Student: The target is a DUF488 family protein from Actinomycetes, possibly one domain of it: MGAVIKRVYDEASEADGFRVLVDRLWPRGVSRDRAAIDLWLKDVAPSPDLRIRWHVGSEGWDDFVEDYRGELASNPAVDELRMLHVEHPLLTLVYASRDTERNHAVILQEFLDRSEGAPRTVADDNSESSVDQQA

The starting design is an antibody Fv: VH: QVQLVQSGAEVKKPGSSVKVSCKASGYTFTVYSISWVRQAPGQGLEYLGYIRAYNGLTNYNDKFKGRVTITADKSTSTAYMELSSLRSEDTAVYYCARSIGATILISLDVWGQGTMVTVSS VL: DVVMTQSPLSLPVTLGQPASISCRSSQSVLGYFYLSYVYWFQQRPGQSPRRLIYKNPFRSSGVPDRFSGSGSGTDFTLKISRVEAEDVGVYYCMQGLQSPPTFGQGTKLEIK

In silico complex, binder last:
């Protein structure tokens, strides 16, 4: 079962399963109690530099997609997210962006889906990850 | 409409076994776990164990390990709980209940109607 | 096992008055990001349990807003702002984080 994405501003539902916030910054205007986030995995979000280049418009969507995929390919937080998905068949990637079609959560969702069907390698077995910090 | 419908009441003798069914409808059976909880007359709730319908992985309360077996049939969307070597103190209402999520995050959002199991000589 | 201790075990209440039920865990039931994996159930006479609160303090779908959960760490409270006749029954807390899940002893709410 593939992960789903959902805006943090849409009403949380128990049907969302395990809710992982994949933004680097806490969303404006929503309390922790209202967001119902099971885990904040900020290290899976785009790097601050990449986020800035996208935000200020110095990088187009196709370039952002390629750069973010490049970051994800070597990011230990992706391995943490894959382990969570094994433990939680219903997994929702929660994000704040108002653009529901062009955001990093869409890219992350696709990245996870592509990799789930592939055989794991020895490099995958050597992936070490740590649960990142709570706010 | 999400429902869990359990099999009917059972009267059993000490030393025998009972198998209670729990048929699920109104949702994708393999997405949730099914837990079993019992309640002796006038008493509180006691957790027995669960099964993940997706892969058949089970976890049992150590108190009942060795006597309880939980199974699932994906083709009929039905879970079963079998309790062996019955004693009079096993007299209880047995409930199934489902949970969303991981093996360790049990939420019990929907419950069956309960199955009375009476153990008497 | 995590022990869940409820107080009081018997709770007579006048219709229309508030009620409060305490639940204490023997160890933390706080998950990765400060969510408490504590659940509250209501069992009306002759019925199956019904979940009121999940991952304290979130109200389950269809549960009236007079029911609310509060607390964190090891101390949790279920409150009923105005008790109605239909609220008669036994209330249980449960922790769902550590295996096995464990319930409190129950609190019997009665109209006096």
């Amino acid at each position: 079962m593939g992960a789903v994405i959902k805006r943090v501003y849409d009403e949380a539902s128990e049907a969302d399963g395990f809710r992982v916030l994949v933004d680097r910054l806490w969303p404006r205007g929503v309390s922790r109690d209202r967001a119902a986030i099971d885990l904040w995995l900020k290290d899976v979000a785009p790097s601050p530099d990449l986020r800035i280049r996208w935000h200020v418009g110095s990088e187009g969507w196709d370039d952002f997609v390629e750069d973010y995929r490049g970051e994800l390919a070597s990011n230990p937080a992706v391995d943490e997210l894959r382990m969570l998905h094994v433990e939680h068949p219903l997994l929702t990637l929660v994000y704040a962006s108002r653009d529901t079609e062009r955001n990093h959560a869409v890219i992350l969702q696709e990245f996870l889906d592509r990799s789930e069907g592939a055989p794991r390698t020895v490099a995958d077995d050597n992936s070490e990850s740590s649960v990142d910090q709570q706010a | 409409q999400v429902q869990l419908v359990q099999s009917g009441a059972e009267v059993k003798k000490p030393g025998s076994s009972v198998k209670v069914s729990c048929k699920a409808s109104g949702y994708t059976f393999t997405v949730y776990s099914i837990s079993w909880v019992r309640q002796a007359p006038g008493q509180g709730l006691e957790y027995l164990g669960y099964i993940r319908a997706y892969n058949g992985l089970t976890n049992y309360n150590d108190k009942f390990k060795g006597r309880v077996t939980i199974t699932a049939d994906k083709s009929t969307s039905t879970a079963y709980m079998e309790l062996s070597s019955l004693r009079s103190e096993d007299t209880a209402v047995y409930y199934c209940a489902r949970s969303i999520g991981a093996t360790i995050l049990i939420s019990l959002d929907v419950w069956g109607q309960g199955t009375m199991v009476t153990v008497s000589s | 096992d995590v022990v869940m201790t409820q107080s009081p075990l018997s709770l007579p209440v006048t219709l229309g008055q508030p009620a409060s039920i305490s639940c204490r865990s023997s160890q933390s039931v706080l998950g990765y990001f400060y969510l408490s994996y504590v659940y509250w159930f209501q069992q009306r006479p002759g019925q199956s349990p019904r979940r009121l609160i999940y991952k304290n303090p979130f109200r389950s779908s269809g549960v009236p807003d007079r029911f609310s959960g509060s607390g964190s760490g090891t101390d949790f409270t279920l409150k009923i702002s105005r008790v109605e006749a239909e609220d008669v029954g036994v209330y249980y807390c449960m922790q769902g984080l550590q295996s096995p899940p464990t319930f409190g002893q129950g609190t019997k709410l009665e109209i006096k």

How does it sit?

Tutor: Every structure and binding outcome here is computed, not measured. Numbering runs sequentially along each chain. CDR-L1 lies against target F18, W26, R32 and A36 through W40. VL Y37 and K55 pair with target D38, and VL R51 with target E14. VH covers target E87, H88 and L90.

Student: What does VL Y37→H, in CDR-L1, do?

Tutor: Predicted binding is greatly reduced. Tyrosine hydrogen-bonds to target D38, and histidine may be too short to do so, though the variant has no reliable pose to inspect.

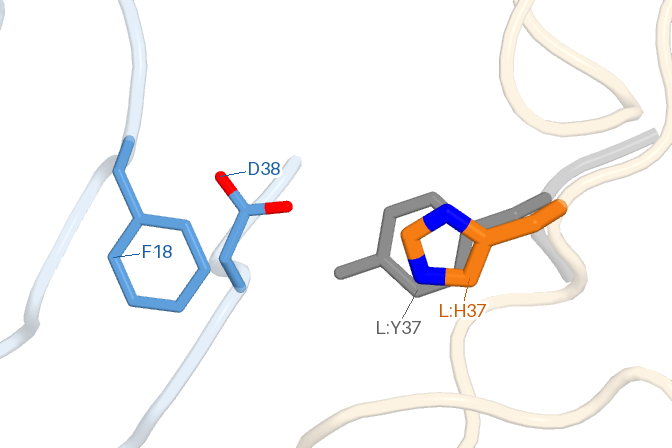
VL Y37→H laid onto the earlier pose, with the old side chain gray, the new one orange, and target F18 and D38 blue. Each close-up shows one of several predicted models, with close polar atoms joined by dashes; the discussion ignores those that don't recur across predictions.

Student: And the framework mutation VL Y54→K?

Tutor: Computed binding goes down sharply. The tyrosine rests against target E14. Lysine might seem to suit that acid, but no dependable complex emerges, suggesting that charge cannot replace the ring's packing.

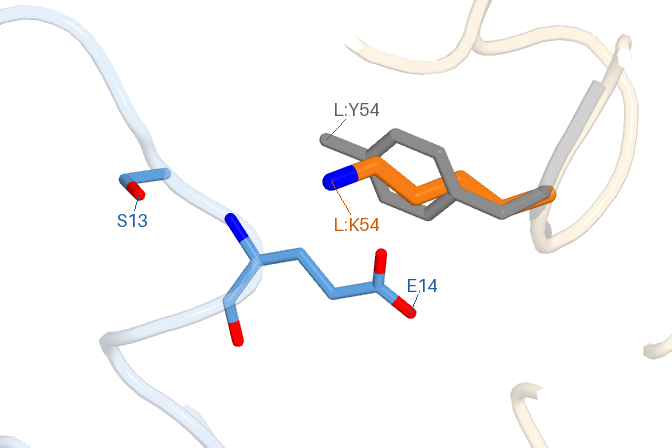
VL Y54→K laid onto the earlier pose, beside target S13 and E14.

Student: What about VL Y37→R?

Tutor: It is predicted to bind far worse, and its placement is uncertain. Arginine could in principle pair with target D38, but presumably fits poorly where tyrosine makes its hydrogen bond.

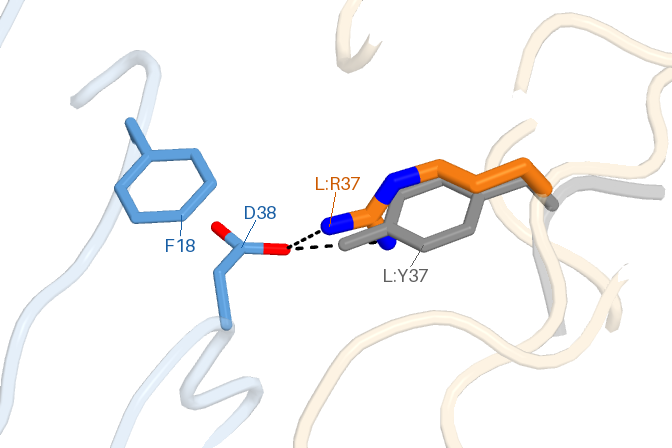
VL Y37→R with target F18 and D38.

Student: How does VH I104→T, in CDR-H3, fare?

Tutor: Predicted binding is improved, so this becomes the reference, the design that gets built on. Isoleucine has no consistent contact, whereas threonine lies against target E87 and hydrogen-bonds to it through its own backbone. VL Y34 also gains hydrogen bonds to the backbone of target A36 and I37. The smaller, polar residue may let the loops settle closer.

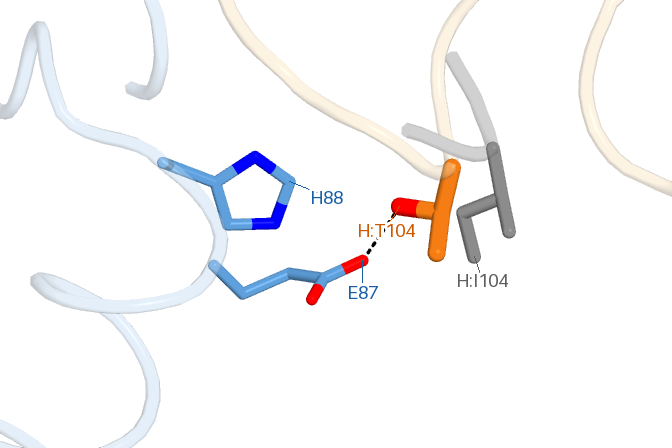
VH I104→T with target E87 and H88.

Student: What happens with VL Y34→G, in CDR-L1?

Tutor: Computed binding goes down steeply. In the reference, this tyrosine hydrogen-bonds to the backbone of target R32, A36 and I37, and presses against R32 and I37. Glycine removes the side chain and may loosen the loop. No credible pose remains.

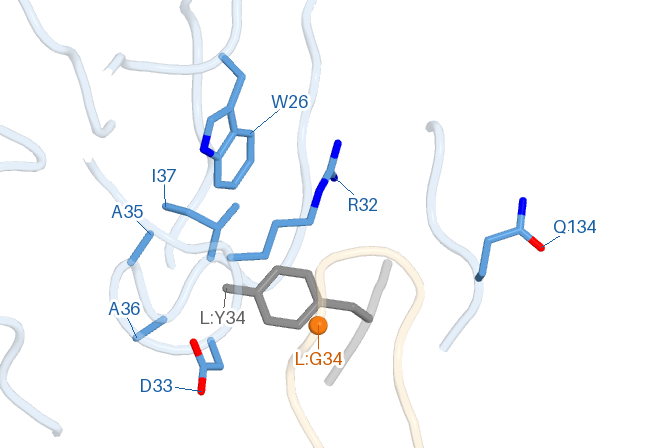
VL Y34→G with target W26, R32, A36 and I37.

Student: And VL Y32→V, in the same loop?

Tutor: That variant is predicted to bind worse. Tyrosine covers hydrophobic target F18, L39 and L84, while valine only grazes L39. The pose shifts, and although VH R52 gains packing against target E87, VL Y34 loses its hold on target I37.

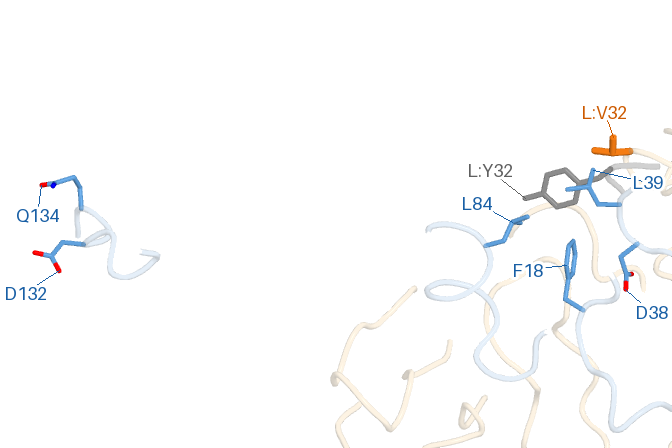
VL Y32→V with target F18, L39 and L84.

Student: What comes of VH R52→L, in CDR-H2?

Tutor: Computed binding goes up, making this the reference. A salt bridge with target E87 gives way to leucine packing against E87 and P89. The pose moves: VH Y54 reaches target M1, VH L57 meets E87, and VH N55 hydrogen-bonds to the backbone of target V86. That broader fit seems to outweigh losing the bridge and two contacts, VH I100 with target E14 and VL Y32 with target L84.

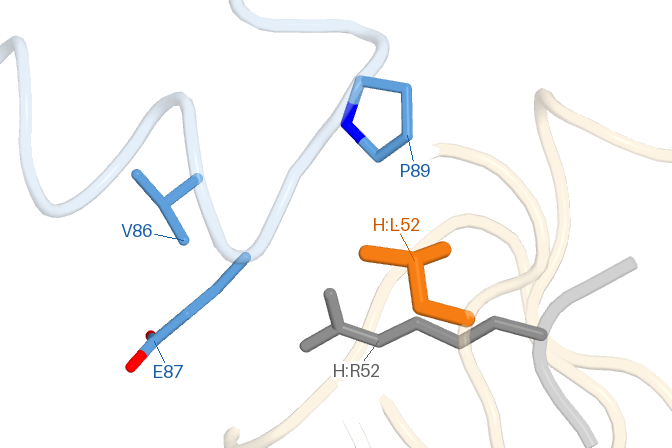
VH R52→L with target V86, E87 and P89.

Student: How about VH V31→S, in CDR-H1?

Tutor: Predicted binding is reduced. Valine touches target M1, while serine sits against target L90. VH L57 also leaves target E87, and VH I100 leaves target G17. This nonpolar patch probably suits valine better than a hydroxyl.

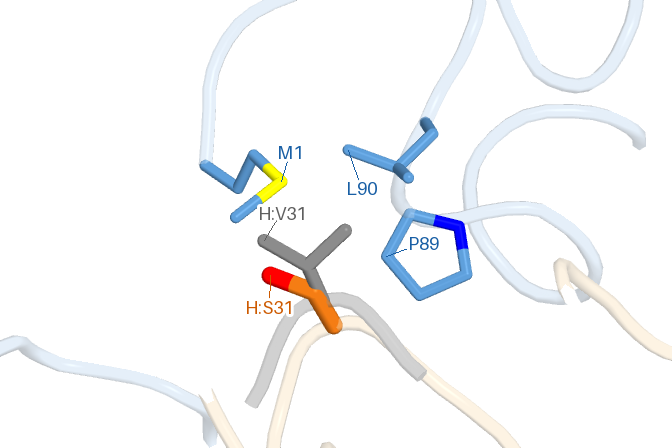
VH V31→S with target M1, P89 and L90.

Student: What does a round with VL Y37→K show?

Tutor: It is predicted to bind worse. Lysine turns the hydrogen bond to target D38 into a salt bridge, but packing is lost between VL L35 and D38, VH Y54 and target M1, and VH A102 and target E87. Taken with histidine and arginine, this suggests that tyrosine's shape matters more than positive charge.

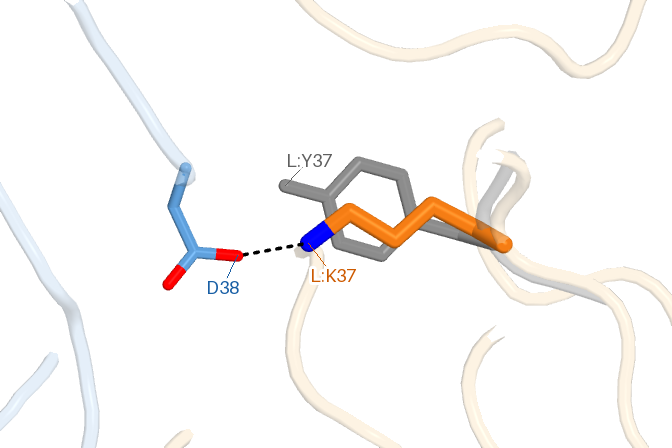
VL Y37→K with target D38.

Student: And VH Y54→L + VH A102→S, in CDR-H2 and CDR-H3?

Tutor: Predicted binding is improved, and both mutations enter the reference. Leucine keeps tyrosine's contact with target P89 but not M1. Serine hydrogen-bonds to target H88, replacing alanine's packing and backbone bond with target E87. VH T103 and T104 gain hydrogen bonds to E87, while VH L52 and L57 let go of it and VH N55 releases target V86. The polar network may explain the gain, but neither mutation can be credited alone.

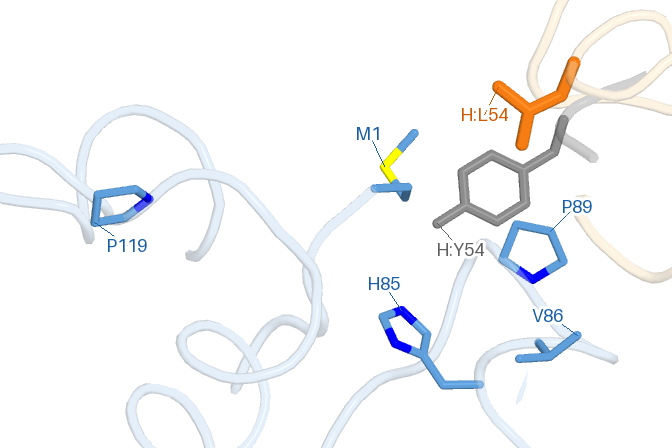
VH Y54→L with target M1, V86 and P89.

Student: What about VH Y32→L + VH S102→T, in CDR-H1 and CDR-H3?

Tutor: Predicted binding is essentially unchanged, so the reference stays. Leucine reaches target L90, where tyrosine has no stable contact. Threonine bonds to the backbone of target E87 and holds target H88 through its own backbone. Other gains, including a VH T103 bond to H88, appear to be offset as VH V31 leaves L90 and VH T103 and T104 each lose a bond with E87.

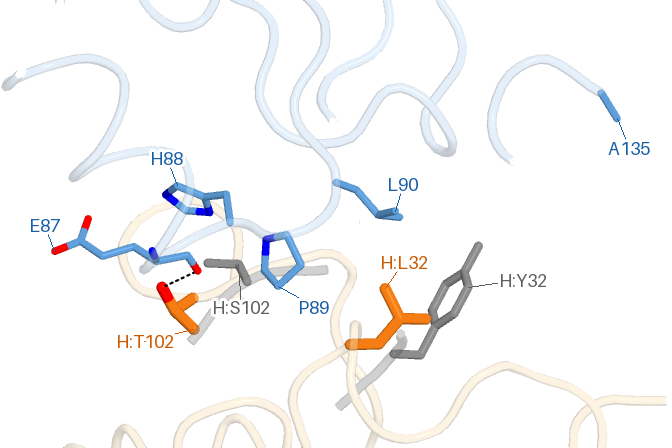
VH Y32→L + VH S102→T with target E87, H88, P89 and L90.

Student: How does VL Y32→N compare?

Tutor: Computed binding stays about level, and the mutation is not kept. Tyrosine spans target F18, L39 and L84 in this reference, while asparagine merely brushes target D38 and L39. The contacts don't explain why that loss is tolerated.

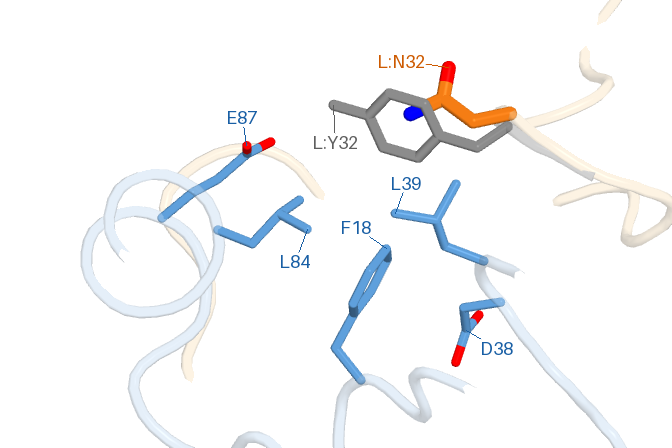
VL Y32→N with target F18, D38, L39 and L84.

Student: And VH T28→V, in CDR-H1?

Tutor: It is predicted to bind about as well, leaving the reference in place. Neither residue steadily touches the target, and VL L35 loses contact with target A36 at no evident cost.

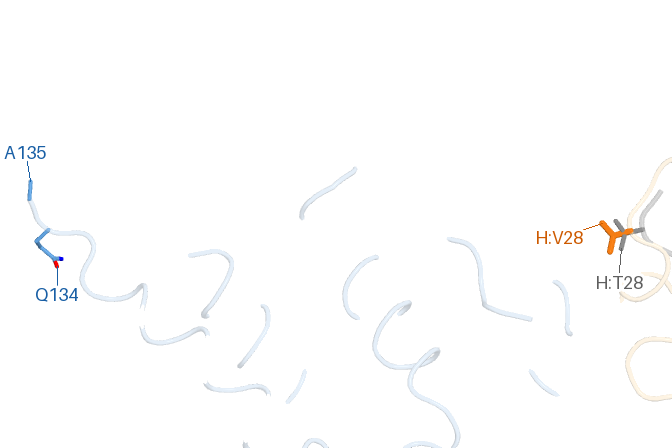
VH T28→V with target Q134 and A135.

Student: What does VL Y32→H give?

Tutor: Predicted binding is roughly unchanged, and tyrosine stays. Histidine keeps target L39 but loses F18 and L84, so the full tyrosine contact seems dispensable here. Valine's poorer result could reflect its branched shape or the earlier reference it sits in.

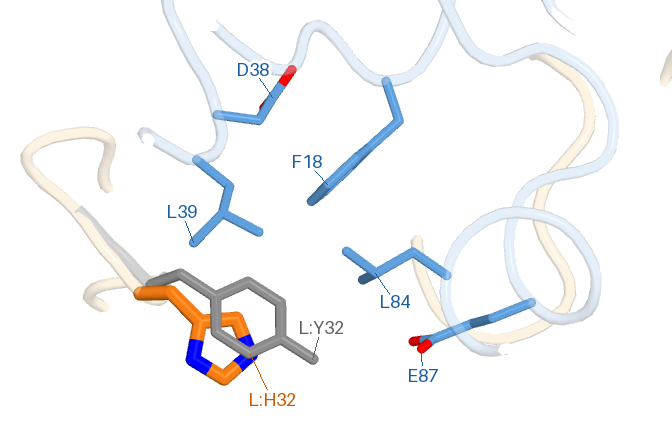
VL Y32→H with target F18, L39 and L84.

Student: Which design ranks highest overall?

Tutor: The one carrying VH R52→L + Y54→L + A102→S + I104→T, which has a confidently modelled interface and is predicted to bind far better than the start: VH: QVQLVQSGAEVKKPGSSVKVSCKASGYTFTVYSISWVRQAPGQGLEYLGYILALNGLTNYNDKFKGRVTITADKSTSTAYMELSSLRSEDTAVYYCARSIGSTTLISLDVWGQGTMVTVSS VL: DVVMTQSPLSLPVTLGQPASISCRSSQSVLGYFYLSYVYWFQQRPGQSPRRLIYKNPFRSSGVPDRFSGSGSGTDFTLKISRVEAEDVGVYYCMQGLQSPPTFGQGTKLEIK

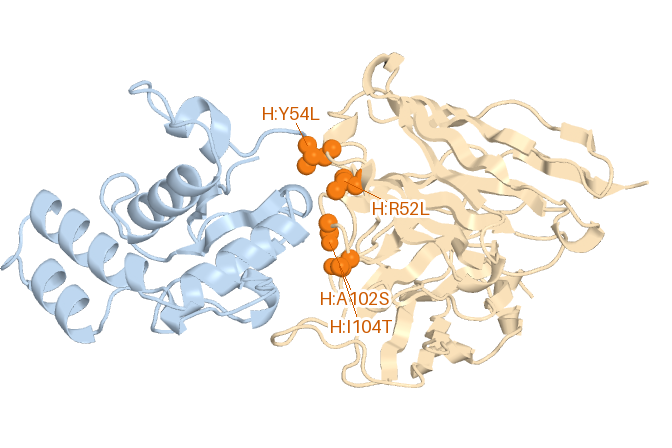
The final complex, with the target pale blue, the binder pale orange, and side chains that differ from the start as orange spheres.

Student: So what does this target want from a binder?

Tutor: On VL, the predictions favor three tyrosines: Y34 against the backbone of target R32, A36 and I37, Y37 bonded to target D38, and Y54 against target E14. VL F33 packs broadly and VL R51 and K55 form salt bridges, though no mutation tests them.

On VH, they favor valine at 31 near target M1 and L90, leucine over arginine at 52, and threonine at 104 beside target E87. Leucine at 54 against target P89 and serine at 102 bonded to target H88 are favored as a pair.

They argue against swapping VL Y37 or Y54 for a positive charge just because an acid is nearby, stripping the side chain from VL Y34, or putting serine at VH 31. VH 28 accepts valine, and VL 32 accepts asparagine or histidine, though valine there is best avoided.